Recognition of an XRE family transcriptional regulator by an antibody Fv

The starting design was an antibody Fv seated against a helical stretch and its neighbouring loops on an XRE family transcriptional regulator from the Microgenomates group. Structures and outcomes alike came from computation, not from laboratory measurement. Residues are numbered sequentially along each chain.

Target sequence: MDKKEWEVQAKKFGRKLAMLRTERKVTQEDLSWGMQVDRTYISLLERGLRNPTLKRLWQISKVLKVPLTELVKF

Starting design: VH: QVQLVQSGAEVKKPGSSVKVSCKASGYTFTSYFTHWVRQAPGQGLEWIGVILARIDVAAYNQKFKGRATITADKSTSTAYMELSSLRSEDTAVYYCARGNRAGGEYTMLLDVWGQGTLVTVSS VL: QIQLTQSPSSLSASVGDRVTITCSASSSVEYIYWYQQKPGKAPKAWIYKTSNLASGVPSRFSGSGSGTDYTLTISSLQPEDFATYYCQQNENQTITFGGGTKVEIK

Backbone model:
């Protein structure tokens, strides 16, 4: 996969995550506590600067109460 | 008046479980993190975990490896901490404490504490 | 997980003395929080975000530091300052406390 191609997809996921999170009135800090990750991890992820593992996606779906299938539709 | 009132002292046998309650009053319980911290006799403070009742999300100190379960009842503004498979080293005073307001200014201060609940584990 | 080492573990000082307690982190932290605890009582919030006094804390208390090295200072020790002081951090959404520093009045 081309590095540029993935960067586009990572930013698209980041925007989807930010949308889902804010719709549910969950701050980046709230989400970071539910996942027990560093406070900045969510910010980096929403800017397309991190590649989440399947485990991280599962954690996000649990905290936001969003089906994993919906989370990955970006 | 902002306060946290905990359930009374308990004496337990090794291998059993204990569930401590923490009733909040004088503030919007669902808007704040509620933490659990314990202190063994003559020892320091040890964090167990936290809950944010608004979204029903709990996180734990890895040391407690699924032995601790933190829950909340929004209708009674009460948090609970259950510790299973008790051992003598679990003898401690267990505190609940109010943390930062969700969505507010970032600060990790535990600003209001319950009175503590002594749990004694002995054979 | 970040360990906090407090020094000294205990100290004795006279009323009016300047007292300094240190809290050293095993890796860099953004903020340190401090609590005062008297025997038989729950801890009380004392200092937040390294240097800000909690409500009702006397101005003789101050906090400072950055990175791995933090201090709590009492500029003129009073009899009511007899207590144990704990530092706290919360990096990676995991709270740890220092081992405590017991302050005794001569």
């Amino acid at each position: 996969m081309d590095k540029k191609e993935w960067e586009v997809q990572a930013k698209k996921f980041g925007r989807k995550l930010a949308m889902l999170r804010t719709e549910r009135k969950v701050t980046q800090e709230d989400l970071s506590w539910g996942m027990q990750v560093d406070r900045t991890y969510i910010s980096l992820l929403e800017r397309g600067l991190r590649n989440p593992t399947l485990k991280r996606l599962w954690q996000i779906s649990k905290v936001l109460k969003v089906p994993l299938t919906e989370l990955v539709k970006f | 008046q902002v306060q946290l009132v905990q359930s009374g002292a308990e004496v337990k046998k090794p291998g059993s479980s204990v569930k401590v309650s923490c009733k909040a009053s004088g503030y919007t319980f669902t808007s704040y993190f509620t933490h659990w911290v314990r202190q063994a006799p003559g020892q320091g403070l040890e964090w167990i975990g936290v809950i944010l009742a608004r979204i029903d999300v709990a996180a734990y100190n890895q040391k407690f490896k699924g032995r601790a379960t933190i829950t909340a009842d929004k209708s009674t503004s009460t948090a609970y901490m259950e510790l299973s498979s008790l051992r003598s080293e679990d003898t401690a005073v267990y505190y609940c404490a109010r943390g930062n307001r969700a969505g507010g200014e970032y600060t990790m201060l535990l600003d209001v504490w319950g009175q503590g609940t002594l749990v004694t584990v002995s054979s | 997980q970040i360990q906090l080492t407090q020094s000294p573990s205990s100290l004795s000082a006279s009323v009016g003395d300047r007292v300094t307690i240190t809290c050293s982190a095993s890796s860099s932290v953004e903020y340190i929080y401090w609590y005062q605890q008297k025997p038989g009582k729950a801890p009380k919030a004392w200092i937040y975000k390294t240097s800000n006094l909690a409500s009702g804390v006397p101005s003789r208390f101050s906090g400072s530091g950055s990175g791995t090295d933090y201090t709590l200072t009492i500029s003129s020790l009073q009899p009511e300052d007899f207590a144990t002081y704990y530092c706290q951090q919360n990096e990676n959404q995991t709270i740890t406390f220092g081992g405590g520093t017991k302050v005794e009045i001569k």

Target W33 lay at the centre of the interface, surrounded by heavy F33, H35, W47, V50 and M108 and by light Q93. That glutamine also formed a hydrogen bond to target S32 and, through its backbone, another to target Q36. Heavy A59 and the backbone of heavy Y60 engaged target Q36 as well. Along CDR-H2, heavy L52 and R54 met target D30, while heavy I55 and V57 covered target V26 and V63. Heavy Y106 rested against target E29 and R39, and light E30 formed a salt bridge with the same arginine.

The variant heavy M108N/light E91K was predicted to stabilize the complex relative to the start. The heavy-chain methionine had lain against target W33, which the shorter asparagine only grazed. Light E91 had been close to the like charge of target D38, whereas the lysine found no steady partner. Light Q93 gained a hydrogen bond to target W33, and light E30 lost its salt bridge. Relief of charge repulsion was a plausible cause, but neither replacement was tested alone. Both were carried forward in the reference, the best design so far and the basis for each new variant.

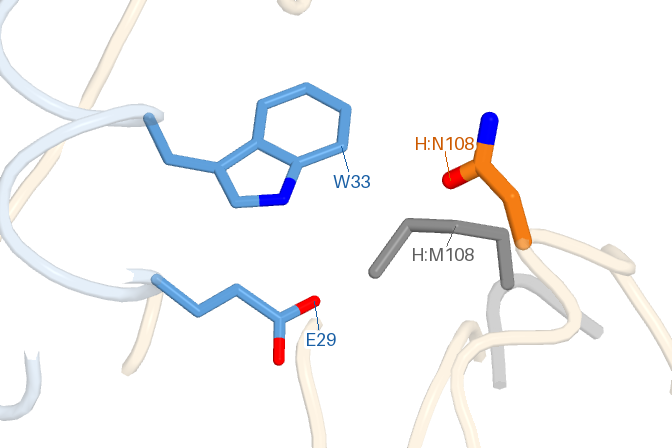
Heavy M108N is shown with target E29 and W33, the old side chain in gray, the new in orange and the target residues in blue. The close-ups each come from a single predicted structure, whose polar contacts are dashed; only those that persist from model to model count as bonds in the text.

Heavy R54Q left predicted stability about the same. The arginine had formed a salt bridge with target D30 and a hydrogen bond to the backbone of target K25; glutamine merely brushed K25. Heavy R101, however, now paired with target D30, which suggested that one arginine could cover for the other. The reference was unchanged.

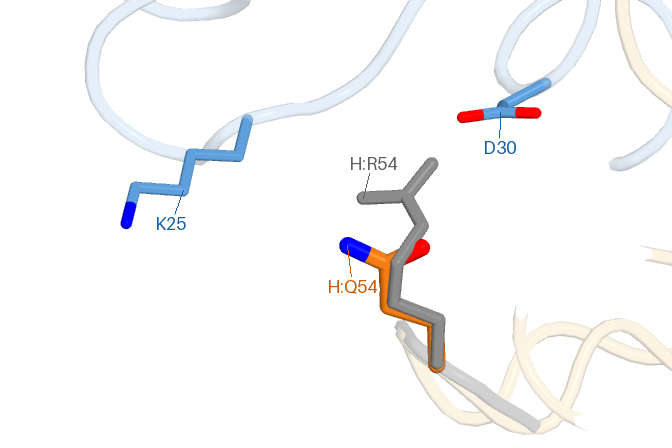
Heavy R54Q is shown with target K25 and D30.

Heavy R54I/D56E was also neutral in the prediction and was not adopted. Isoleucine lay against target K25, and heavy R101 again took over the salt bridge to target D30. Either acid at heavy position 56 made only glancing contact with target K65. Heavy F33 and I55 gained packing against target D30 and V63, respectively, while heavy Y106 left target R39 and light Q93 lost its hydrogen bond to target W33. The gains and losses may have offset one another.

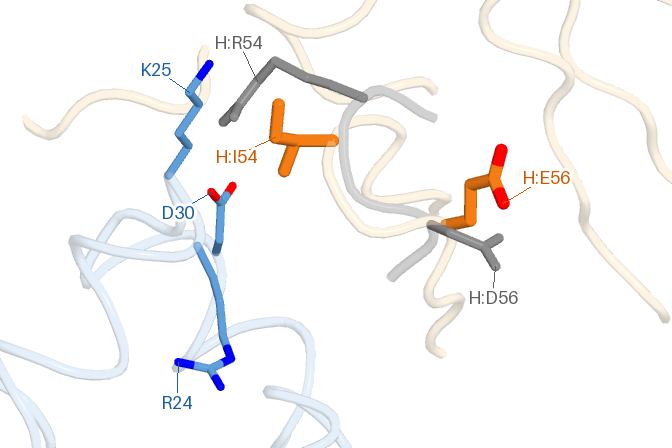
Heavy R54I/D56E is shown with target R24, K25 and D30.

Light Q93M was predicted to destabilize the complex. Methionine preserved the backbone hydrogen bond to target Q36 and the packing against target S32, W33 and Q36, and it reached target R39 too. It lacked the amide with which glutamine had bonded to target S32 and W33. Since the two side chains are similar in size, the result pointed to a need for that polar group. Glutamine was retained.

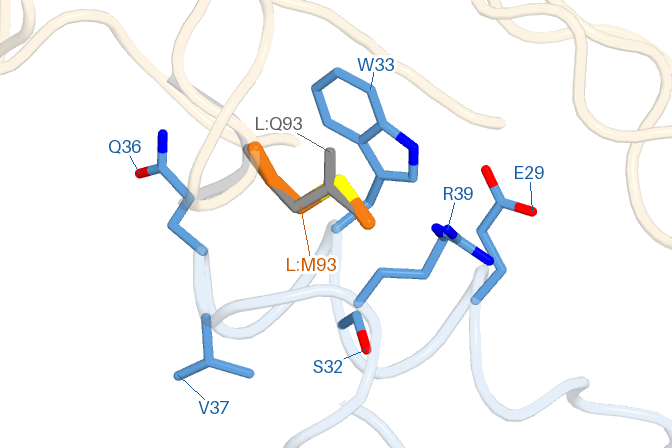
Light Q93M is shown with target E29, S32, W33, Q36, V37 and R39.

For heavy A59Y, the prediction was a large destabilization. Alanine had fitted its methyl group against target Q36. With tyrosine, the complex could not be modelled reliably, so no new contacts could be assigned. The ring may have been too large for the space available, and the reference kept alanine.

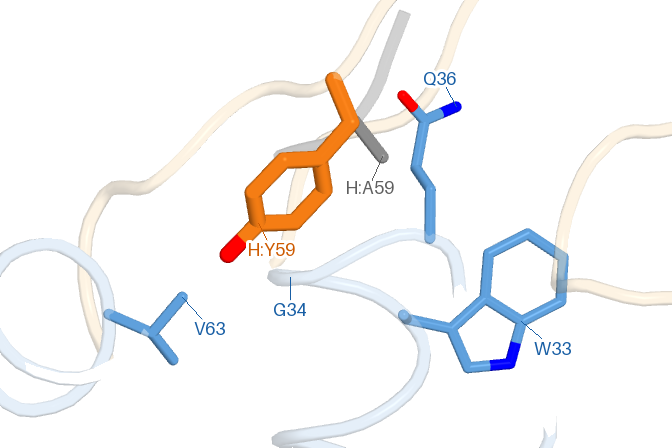
Heavy A59Y is shown with target W33, G34, Q36 and V63.

Heavy G103A was predicted to stabilize the complex and entered the reference. This CDR-H3 glycine had scarcely reached target E29, and alanine made no lasting target contact. Elsewhere, heavy Y106 lost its packing against target R39, and light Q93 its hydrogen bond to target W33. The contacts did not explain the gain. Alanine allows fewer backbone conformations than glycine, so it may have steadied the loop.

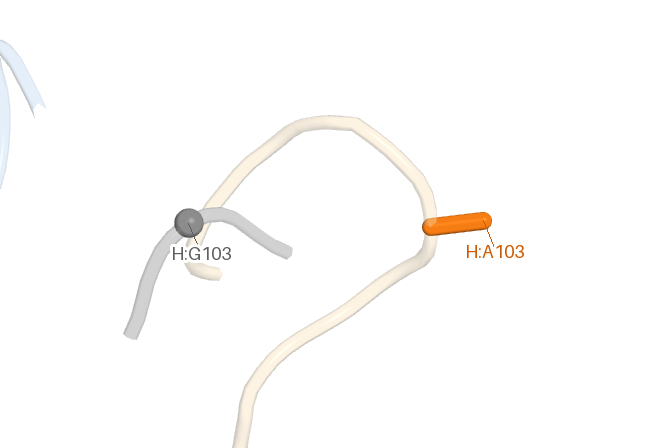
Heavy G103A is shown with the old binder laid onto the new pose and no target residue near enough to draw.

Heavy E105T/Y106I made no appreciable difference to predicted stability. Neither glutamate nor threonine at heavy position 105 held a steady contact. In the reference, heavy Y106 lay against target E29 and formed a hydrogen bond to target D30, while isoleucine only skimmed E29. The tyrosine's contacts thus appeared dispensable, at least in this pairing. Neither replacement was kept.

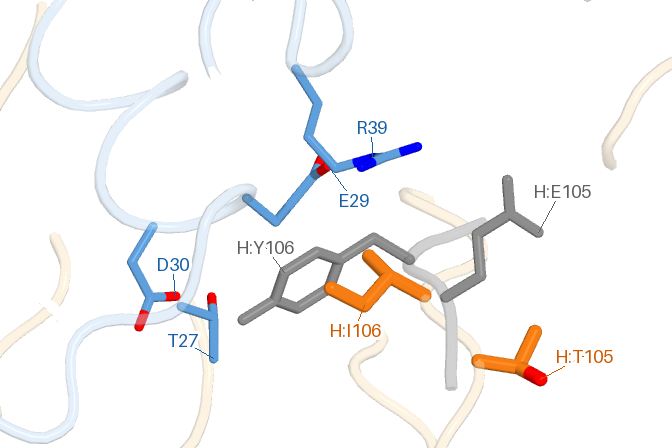
Heavy E105T/Y106I is shown with target T27, E29, D30 and R39.

With light Q93G, the complex was predicted to be less stable. The backbone hydrogen bond to target Q36 survived, but the bond to target S32 and all the side-chain packing disappeared. Light T94 also lost a hydrogen bond to target Q36. A restored salt bridge from light E30 to target R39 and a new hydrogen bond from light N92 to the backbone of target D38 apparently could not compensate. The reference kept glutamine.

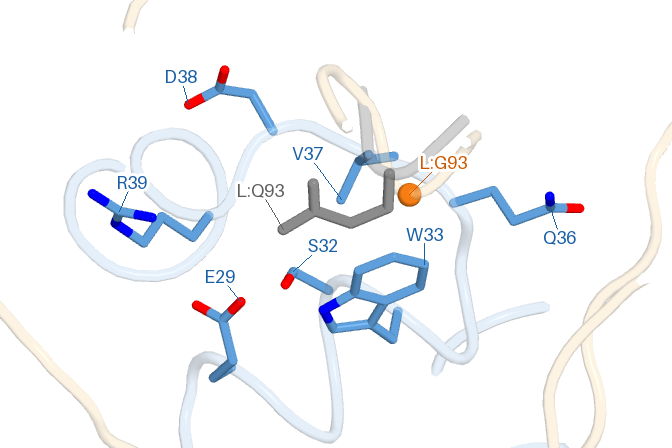
Light Q93G is shown with target E29, S32, W33 and Q36 through R39.

Heavy Y106N was predicted neither to stabilize nor to destabilize the complex. Asparagine gave up the tyrosine's contacts with target E29 and D30 and made no steady ones of its own. The adjacent heavy T107 gained a hydrogen bond to target E29, while heavy V57 lost contact with target V63. This supported the inference that the aromatic ring was not essential, although tyrosine stayed in the reference.

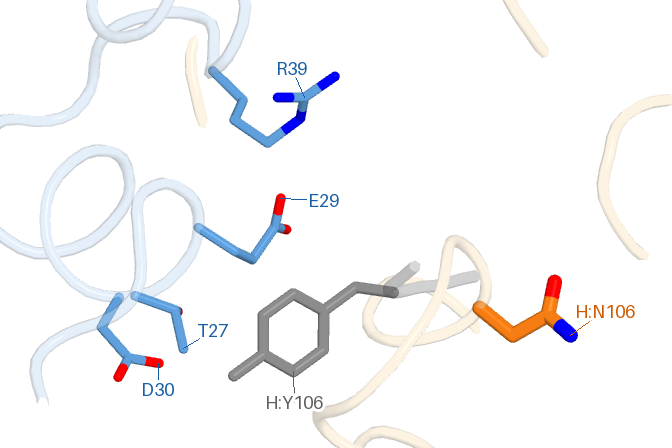
Heavy Y106N is shown with target T27, E29, D30 and R39.

Heavy L52I brought a predicted stabilization and was carried forward. Leucine and isoleucine both rested against target D30, so the contacts offered no direct explanation. The two are alike in size and hydrophobicity, but isoleucine branches nearer the backbone. That shape may have fitted the target helix more closely or supported CDR-H2 better.

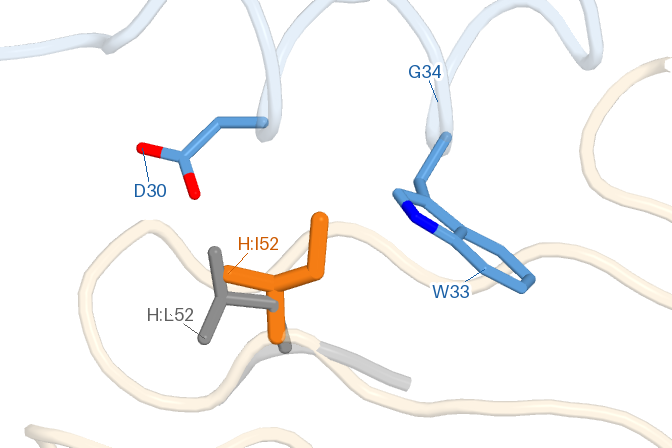
Heavy L52I is shown with target D30, W33 and G34.

Light Q93Y was predicted to destabilize the complex greatly. Tyrosine kept the glutamine's packing partners and backbone hydrogen bond, spread onto target E29, V37, D38 and R39, and formed a hydrogen bond to E29. Yet the bond to target S32 was lost, as it had been with methionine and glycine. Broader contact seemed a poor substitute for that bond, and the ring may also have crowded the site. The variant was set aside.

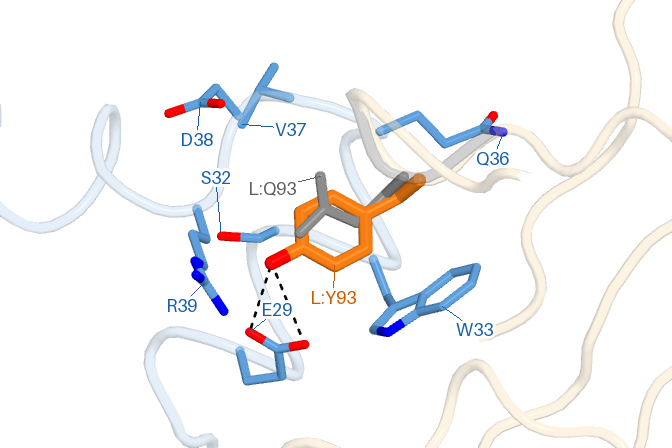
Light Q93Y is shown with target E29, S32, W33 and Q36 through R39.

Heavy I52H caused a large predicted destabilization. Histidine kept the packing against target D30, added a hydrogen bond to it and reached target W33, but the binder shifted on the target. Heavy I55 gained contact with target V63, and heavy V57 and light Q93 made new contacts with target W33. Meanwhile, heavy H35 left that tryptophan, and heavy A59 and Y60 both released target Q36. Accommodating the polar ring probably cost more across the interface than it returned locally, and isoleucine was retained.

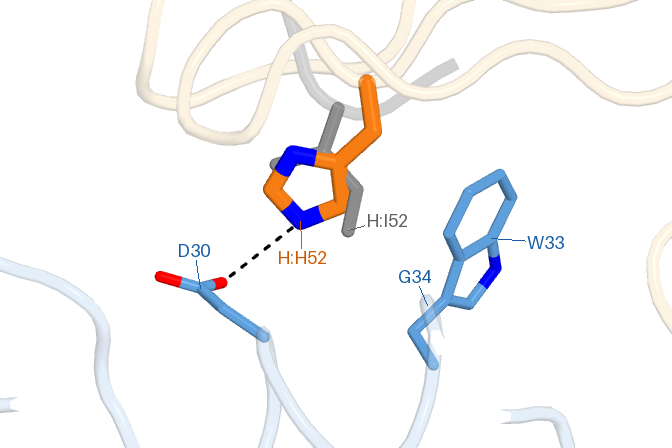
Heavy I52H is shown with target D30, W33 and G34.

The replacement heavy F33L was predicted to destabilize the complex and was not kept. Leucine still touched target W33, as phenylalanine had, and heavy I52 gained contact with it too. The difference probably lay in the quality of the packing, since a flat aromatic ring can meet an indole in ways that a smaller, branched side chain cannot.

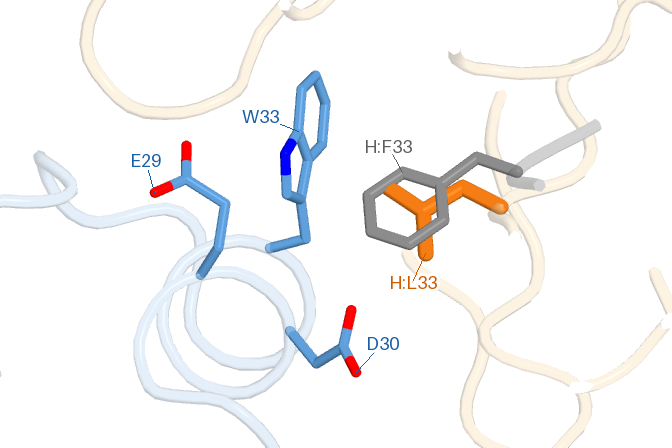
Heavy F33L is shown with target E29, D30 and W33.

With heavy A59E, predicted stability fell sharply. Glutamate maintained the alanine's contact with target Q36, extended to target G34 and formed a salt bridge with target K62. Light N92 also gained a backbone hydrogen bond to target D38. However, target Q36 lost its hydrogen bonds to light T94 and the backbone of light Q93. Together with the tyrosine result, this suggested that larger side chains here disturbed the fit around target Q36. Alanine remained.

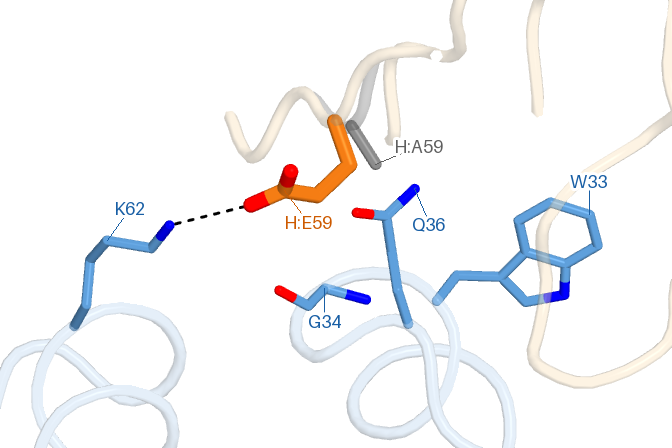
Heavy A59E is shown with target W33, G34, Q36 and K62.

Heavy E105N was essentially neutral for predicted stability, and the reference stood. Neither side chain engaged the target consistently. As with the earlier threonine, removing the negative charge at this CDR-H3 position seemed to matter little.

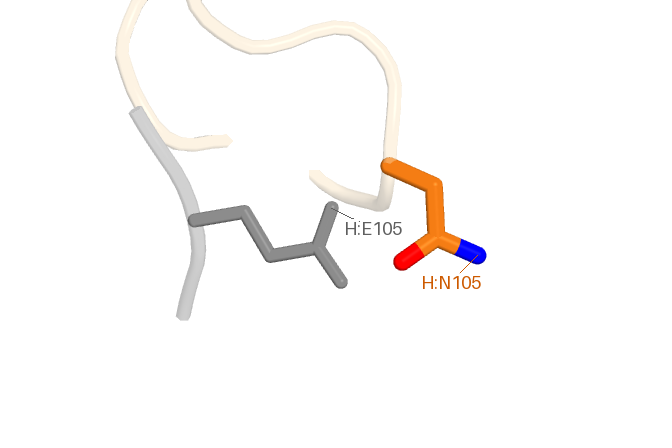
Heavy E105N is shown with the old binder laid onto the new pose and no target residue near enough to draw.

Heavy I55W/light Q93W was predicted to destabilize the complex severely. Heavy I55 had covered target V26 and D30 and made a backbone hydrogen bond to target K65, while light Q93 had held target S32, W33 and Q36. No dependable arrangement emerged for the variant, and it was dropped. The earlier results at light position 93 made that tryptophan a likely contributor, but the effects of the two replacements could not be separated.

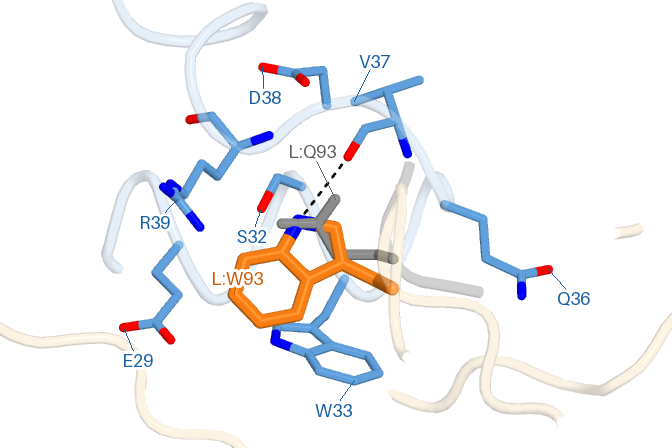
Light Q93W is shown with target E29, S32, W33 and Q36 through R39.

Heavy R54Q, repeated on the current reference, again left predicted stability about level. Glutamine lost the salt bridge to target D30 and the hydrogen bond to the backbone of target K25, keeping only a slight touch on K25. This time heavy F33 gained packing against target D30, heavy I52 reached target W33, and the backbone of light N92 bonded to target D38. No new salt bridge from heavy R101 appeared, so the tolerance may not have depended on that exchange. Arginine was retained.

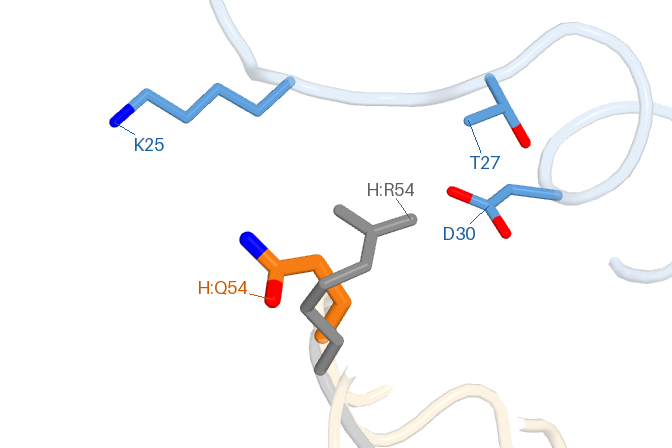
Heavy R54Q is shown with target K25, T27 and D30.

The best design of the series combined heavy L52I/G103A/M108N with light E91K. Its interface was modelled with confidence, and its complex was predicted to be far more stable than that of the start.

Final design: VH: QVQLVQSGAEVKKPGSSVKVSCKASGYTFTSYFTHWVRQAPGQGLEWIGVIIARIDVAAYNQKFKGRATITADKSTSTAYMELSSLRSEDTAVYYCARGNRAAGEYTNLLDVWGQGTLVTVSS VL: QIQLTQSPSSLSASVGDRVTITCSASSSVEYIYWYQQKPGKAPKAWIYKTSNLASGVPSRFSGSGSGTDYTLTISSLQPEDFATYYCQQNKNQTITFGGGTKVEIK

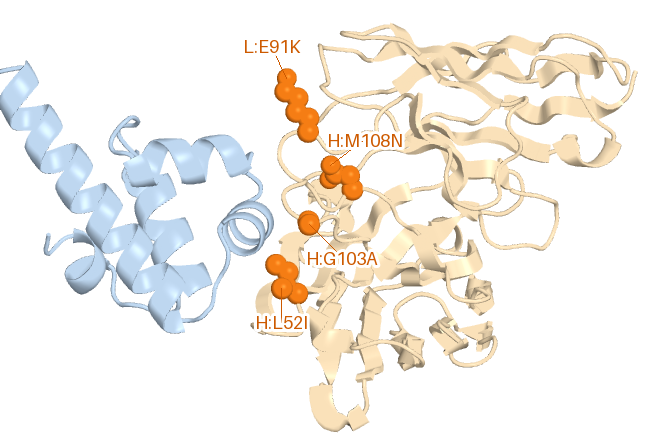
The final complex is shown with the target in pale blue, the binder in pale orange and the side chains that differ from the start as orange spheres.

Overall, the predictions favored a binder that enclosed target W33 and preserved the hydrogen bonds to target S32 and Q36. Heavy F33, H35, W47 and V50 and light Q93 and I95 formed the final enclosure, while heavy A59 and Y60 and light Q93 and T94 held target Q36. Where these positions were tested, the preferences were an aromatic ring at heavy 33, a small side chain at heavy 59 and the glutamine amide at light 93. Against target D30, heavy 52 did best with the hydrophobic, beta-branched isoleucine, and nearby heavy I55 and V57 supplied aliphatic packing on target V26 and V63.

The predictions also favored alanine over glycine at heavy 103 and, as a pair, asparagine at heavy 108 with lysine at light 91. Heavy 54, 56, 105 and 106 tolerated the replacements tried without benefit. The changes to avoid were enlarging heavy 59, placing a polar ring at heavy 52, removing the ring at heavy 33 and exchanging the glutamine at light 93, even where the new side chain offered an additional contact.